Nanobody variants against a putative hypoxanthine phosphoribosyltransferase

The target is a putative hypoxanthine phosphoribosyltransferase from Methanosarcinales.

Target sequence: MRQESLVTKYDYDFENDSIFFYGSNKKYRSSIDLDGIILDIGEDDQIMAIEILDASNRFNLAKEDLRNIKYFEARIEVSEENIRLTMKMSVNKRNKLVDKGLDALGLNSINLPISTQGIELNC

Starting nanobody, numbered sequentially along the chain: EVQLVESGGGLVQPGGSLTLSCAASGFTFSLSSPAWYRQAPGKKRELVAGILYTGTRYYDDSVKGRFTISRDNAKNSVYLQMNSLRAEDTAVYYCARSSGGSPFGPDLVWGQGTLVTVSS

The predicted pose of the binder on its target:
Amino acid sequence: MRQESLVTKYDYDFENDSIFFYGSNKKYRSSIDLDGIILDIGEDDQIMAIEILDASNRFNLAKEDLRNIKYFEARIEVSEENIRLTMKMSVNKRNKLVDKGLDALGLNSINLPISTQGIELNC
Amino acid sequence: EVQLVESGGGLVQPGGSLTLSCAASGFTFSLSSPAWYRQAPGKKRELVAGILYTGTRYYDDSVKGRFTISRDNAKNSVYLQMNSLRAEDTAVYYCARSSGGSPFGPDLVWGQGTLVTVSS
């Protein structure tokens, strides 16, 4: 089963090196930390926001590149025991798109229902 | 040491107003995205409002149009102006901050809270 949550914005915190993808109209319930990639969960058990800590190091990009994100996609696969996250991101660097990927895996610590969810942002 | 100290709570009648304040220390406040949470008796702590370091404001639907979050980076403070208060706004209000740039958990640091009671 696949459900998509719409995020409409991102902010890059240059000093703390974190990216925050947000803008869903969901009521916040709780968060799951996948080793520095934080999934924010709404009361409908769907993803409402994603925060990526230490982002320049994780994506192997300069911090300035993270101010120019053009595309972001995340696929979240929830199983009984685990949450698997697959992300793709494109940044505009000197008029060329540079693509990066990132994976994360963690425990389904709050017992979310089994599902596949997707988030996509075009900037 | 990260510290958040809330103040401004009290007893107020329905339709009244209060301003809550949160004084912060032990971190670079201007780069934070602090938030106000509240917890009514027997209920889970819930997000009320947040303000990102960029100035973008976030509100729970139940308080939109009645509550306003603001910040003063020179005073390391975040405020919650509460207008048109209702009985269901009765709760302990907590100032919170995460280590990242969002007003959400799971690594929130909390203050001790300030009680708001809305009753006639």

All structures and binding effects described here are predicted by computation, and none has been measured.

The first design makes the mutation Y58L in CDR2, where the tyrosine hydrogen-bonds to the backbone of target K26. The modelled interface improves, and this becomes the working design. L58 packs against target Y22, and binder T54 gains a hydrogen bond to target D11. A compact hydrophobic side chain probably fits better beside the Y22 ring.

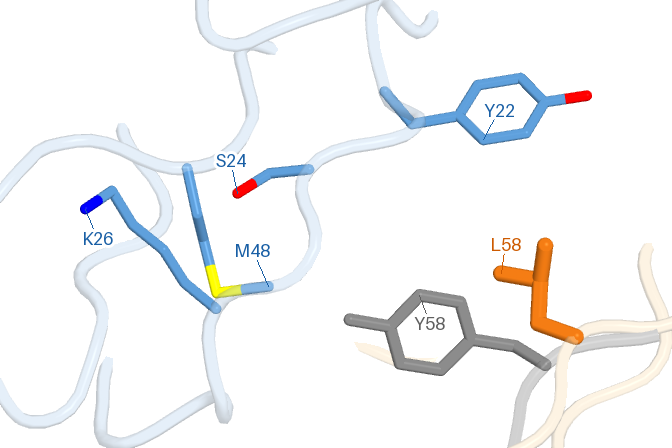
Y58L near target Y22 and K26, with the old side chain gray, the new one orange and target residues blue. The close-ups each come from a single predicted structure, whose polar contacts are dashed; the description keeps to bonds found in a majority of the models.

L52M and Y53R come next, both in CDR2. L52 rests on target F20 and Y22, and Y53 lies against target D13. The modelled interface deteriorates sharply, with no reliable placement of the binder. Arginine might seem suited to an aspartate, but the pair may disturb the fit against the two aromatic rings.

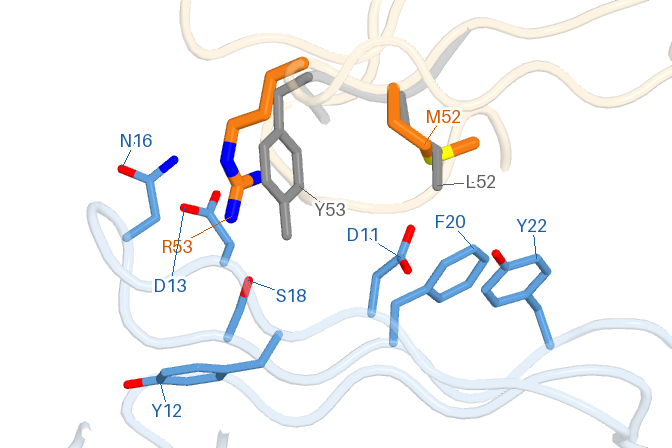
L52M and Y53R overlaid on the earlier pose, with target D13, F20 and Y22.

L52Q replaces the same leucine on target F20 and Y22, while G100N changes a CDR3 glycine that grazes target E51. The result is far worse than the working design, and the binding geometry is uncertain. A polar amide is plausibly a poor cover for an aromatic patch, though G100N may contribute.

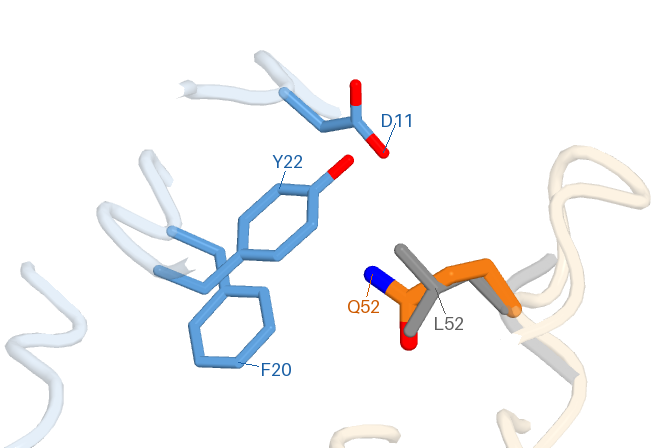
L52Q overlaid on the earlier pose, with target D11, F20 and Y22.

G101H and G105Y add rings to two CDR3 glycines whose backbones form hydrogen bonds, G101 with target E51 and G105 with target Y28 and S31. A large deterioration follows, leaving no dependable pose. Either ring could crowd the loop where it approaches the target.

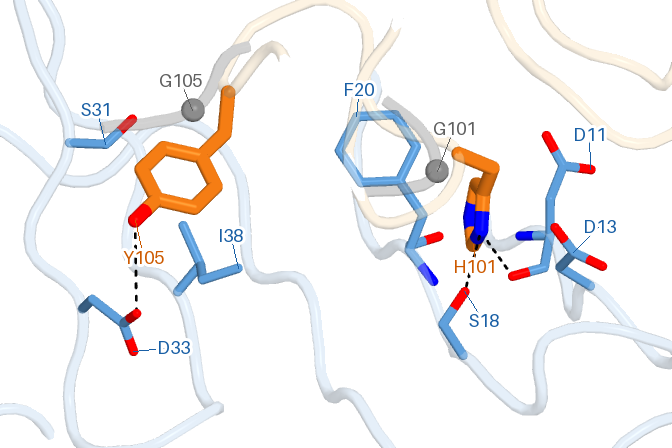
G101H and G105Y with target D13, S18, F20, S31 and D33.

In the next design, T56V alters a residue at the fringe of target D11 and Y22, and F104I removes a ring nestled among target F20, Y28, D40, M48 and A49. The modelled interface deteriorates greatly, and the binder cannot be placed with confidence. Losing the well-surrounded ring seems the likelier cause.

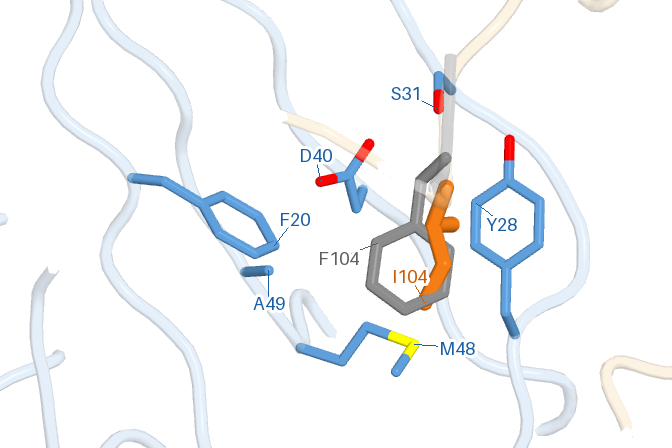
F104I superimposed on the earlier pose, with target F20, Y28, D40 and M48.

L31R, L52G and G105M change all three CDRs. Binder L31 brushes target E15 and N16, L52 covers target F20 and Y22, and G105 bonds to target Y28 and S31. This design fares far worse and yields no trustworthy contacts. Stripping away the L52 side chain is one plausible cause among several.

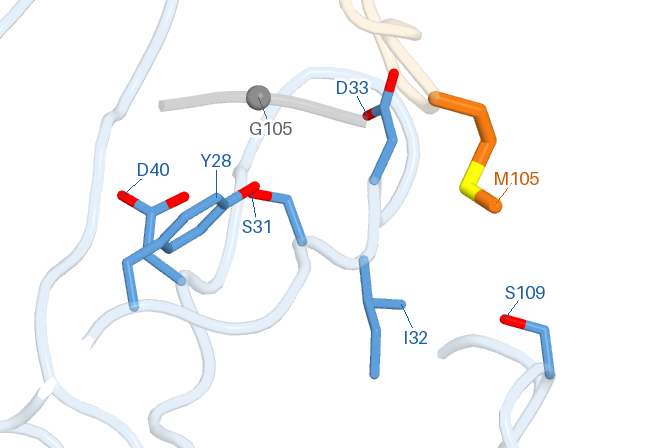
G105M superimposed on the earlier pose, with target Y28, S31 and D33.

L31S is paired with T54H. The leucine only skims target E15 and N16, and the threonine hydrogen-bonds to target D11. Here the modelled interface improves, and both mutations join Y58L in the working design. Binder S31 sits against target E15 and makes a backbone hydrogen bond to target N16, while H54 both bonds to and packs against target D11. Serine may let CDR1 settle closer to a polar edge, and histidine may add surface without giving up the bond.

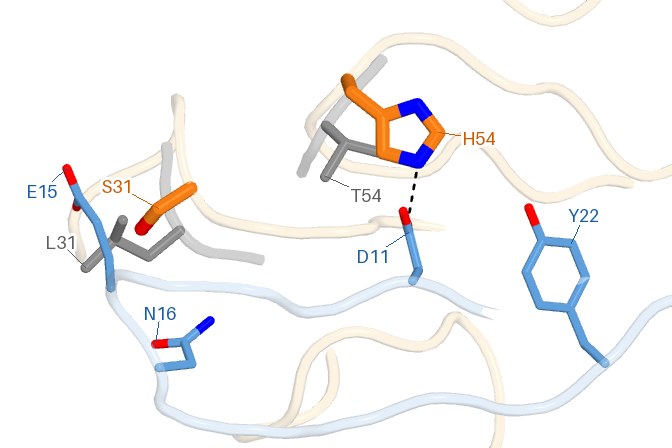
L31S and T54H with target D11, E15 and N16.

G101A adds a methyl group where the backbone bonds to target E51, and F104W enlarges the ring held by target F20, Y28, D40 and M48. The modelled interface deteriorates severely, and no convincing pose emerges. The pocket may be too tight for tryptophan, although the alanine's effect is not separated.

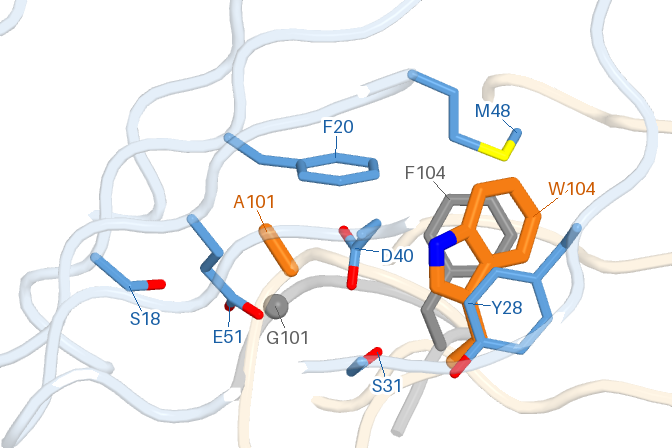
G101A and F104W laid over the earlier pose, with target F20, Y28, M48 and E51.

S33T and P34M change CDR1 residues with no steady target contact, and G101Q replaces the glycine bonded to target E51. The modelled interface improves, so the working design takes all three. Q101 keeps that backbone bond, hydrogen-bonds to target S18 and to the backbones of target D11 and S18, and lies against target D13 and F20. Meanwhile, binder S31 loses its bond to target N16, and binder Y37 and L47 leave target Y28. Glutamine's long reach and polar tip probably outweigh these losses, but the CDR1 mutations could also help indirectly.

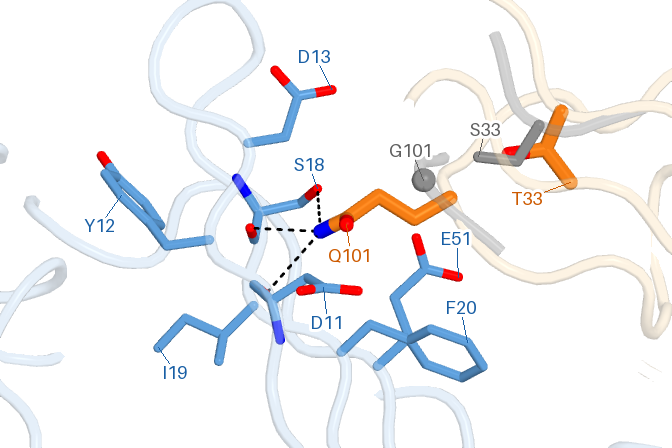
G101Q and S33T with target D11, D13, S18, F20 and E51.

F104L, made alone, replaces the ring that contacts target F20, Y28, D40 and M48. The prediction is far poorer than for the working design, with no settled binding position. Hydrophobicity alone appears insufficient, and the pocket probably needs phenylalanine's size and flat face.

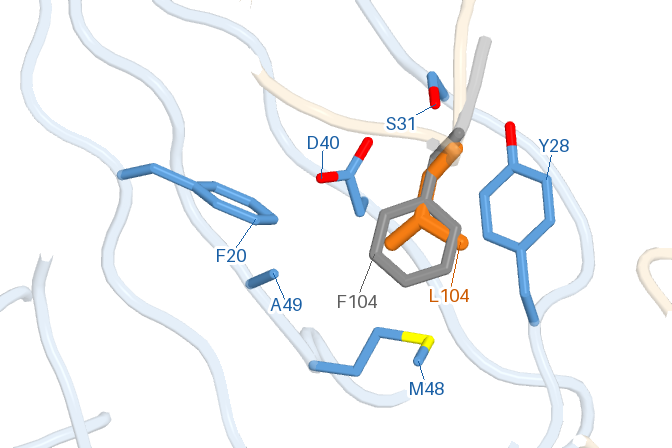
F104L laid over the earlier pose, with target F20, Y28, D40 and M48.

Another design combines L52Y, H54R and G105L. On the target, L52 touches F20 and Y22, H54 bonds to D11, and G105 bonds to Y28 and S31. The modelled interface deteriorates steeply, and the pose is too uncertain to read. All three replacements are larger, so crowding is a reasonable guess.

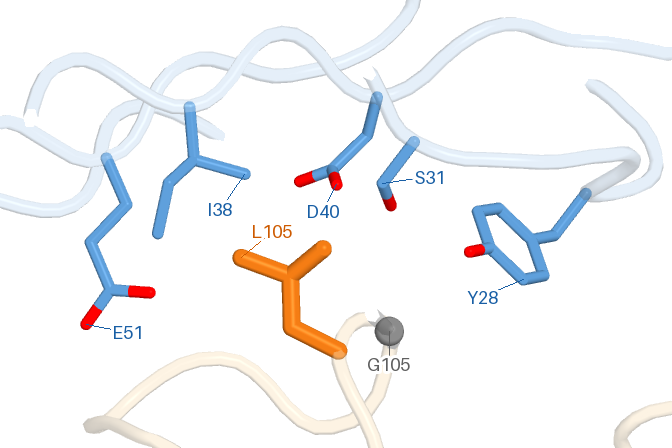
G105L overlaid on the earlier pose, with target Y28, S31 and D40.

T56W and P106V replace a threonine lightly touching target K9 and Y22 and a proline resting on target S31. Together they make the modelled interface much worse. W56 packs against target K9, Y22 and G23, and binder Y53 and S102 gain hydrogen bonds to target D11 and D40, respectively. However, L58 loses target Y22, and V106 only grazes target S31 and I38. The tryptophan may displace useful packing, or CDR3 may need proline's rigidity.

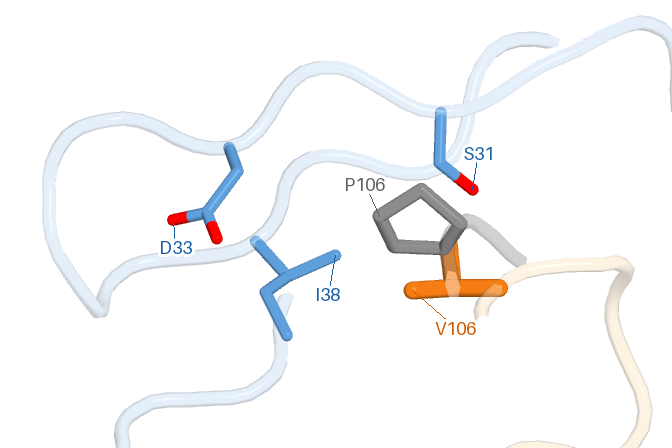
P106V with target S31, D33 and I38.

T56Y, L58W and P103I are made together. T56 sits at the edge of target K9 and Y22, L58 leans on target Y22, and P103 on target F20. The modelled interface deteriorates by a wide margin. Y56 now packs against target K9 and Y22, S102 bonds to target D40, and F104 reaches target A49. Yet W58 trades Y22 for glancing contact with target S24, K26 and M48, and I103 scarcely reaches F20. Looser packing on those two target rings seems to cost more than the additions repay.

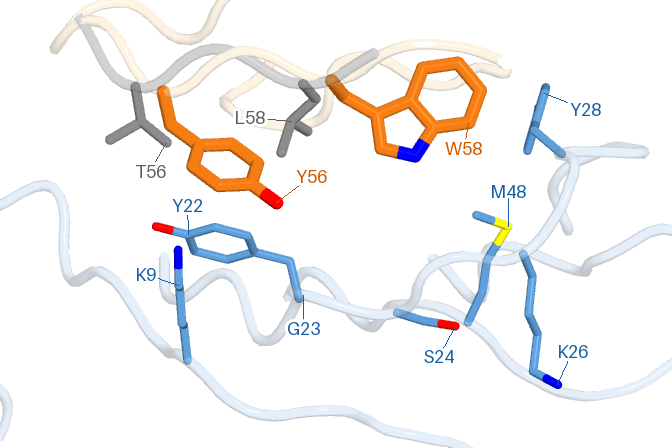
T56Y and L58W with target K9, Y22, S24, K26 and M48.

Y53N changes the tyrosine lying on target D13, and G105M the glycine bonded to target Y28 and S31. The outcome is a large deterioration. N53 hydrogen-bonds to D13, and binder T56 settles against target Y22. M105 packs against Y28 and keeps that backbone bond, but loses the one to target S31. That loss or the missing tyrosine ring may matter, though the contacts do not clearly explain so large a drop.

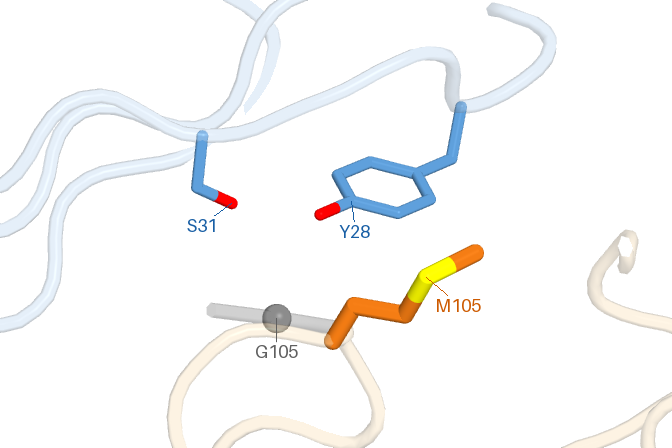
G105M with target Y28 and S31.

The single mutation P106Y replaces the proline on target S31. The modelled interface deteriorates. Y106 hydrogen-bonds to target D33 and packs against it and target I38, F104 reaches target A49, and binder D107 no longer sits near the like charge of D33. Against these gains, G105 loses its backbone bond to target S31, which suggests that proline holds the neighbouring backbone in position.

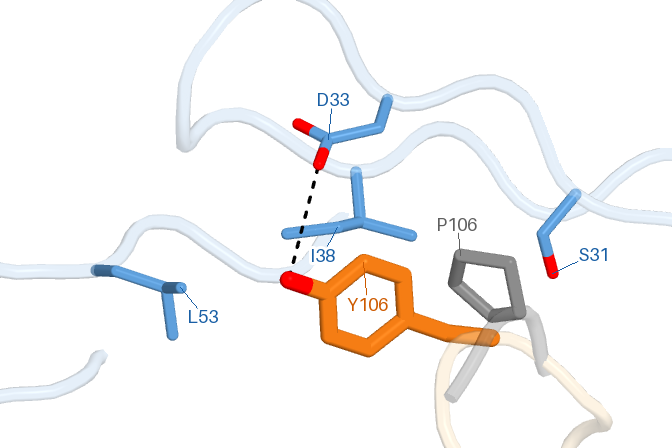
P106Y with target S31, D33 and I38.

F104I is then made on its own, removing the ring from among target F20, Y28, D40 and M48. The modelled interface deteriorates drastically. The binder adopts a different pose, with I104 against target Y22. As with leucine, a branched aliphatic side chain seems unable to anchor CDR3 in the pocket.

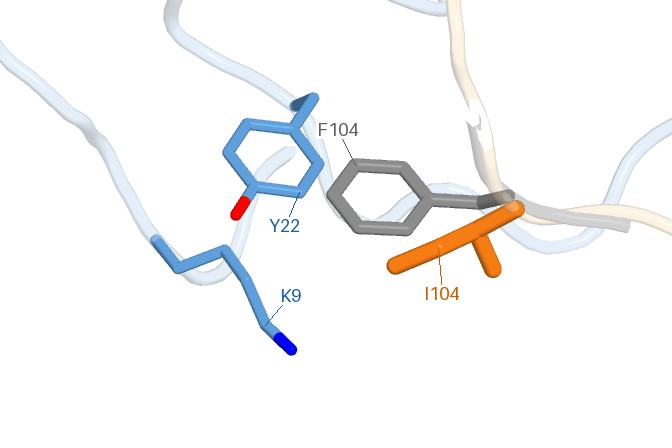
F104I with target K9 and Y22, the old binder overlaid on the new pose.

The best design overall carries L31S, S33T, P34M, T54H, Y58L and G101Q. Its modelled interface is far better than the starting one and is predicted with moderate confidence.

Final sequence: EVQLVESGGGLVQPGGSLTLSCAASGFTFSSSTMAWYRQAPGKKRELVAGILYHGTRLYDDSVKGRFTISRDNAKNSVYLQMNSLRAEDTAVYYCARSSGQSPFGPDLVWGQGTLVTVSS

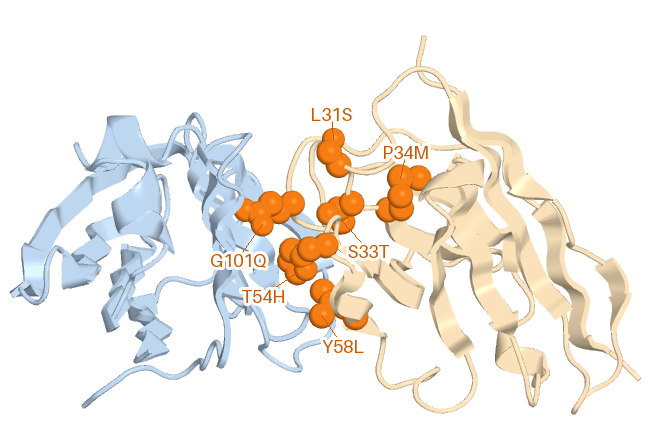
The final complex, with the target pale blue, the binder pale orange and side chains that differ from the start as orange spheres.

The predictions favor a binder that fits closely over target F20, Y22 and Y28. The clearest preferences, each supported by single mutations, are phenylalanine at binder position 104 for the pocket, leucine at 58 against target Y22, and proline at 106 on target S31. Binder L52, Y53, P103 and G105 also appear worth keeping, although they are only ever changed in combination.

Around this core, the predictions favor polar binder residues: glutamine at 101 reaching target D11 and S18, histidine at 54 bonding to target D11, and a small serine at 31, each introduced alongside other mutations. Framework E46 and D60 form salt bridges with target K27 and are never varied. The changes to avoid are aliphatic replacements for F104 and, less certainly, tryptophan there, bulk at 105 and large rings at 56 or 58. Extra contacts bring no predicted benefit in designs that loosen the packing on target F20 and Y22 or lose the backbone bond to target S31.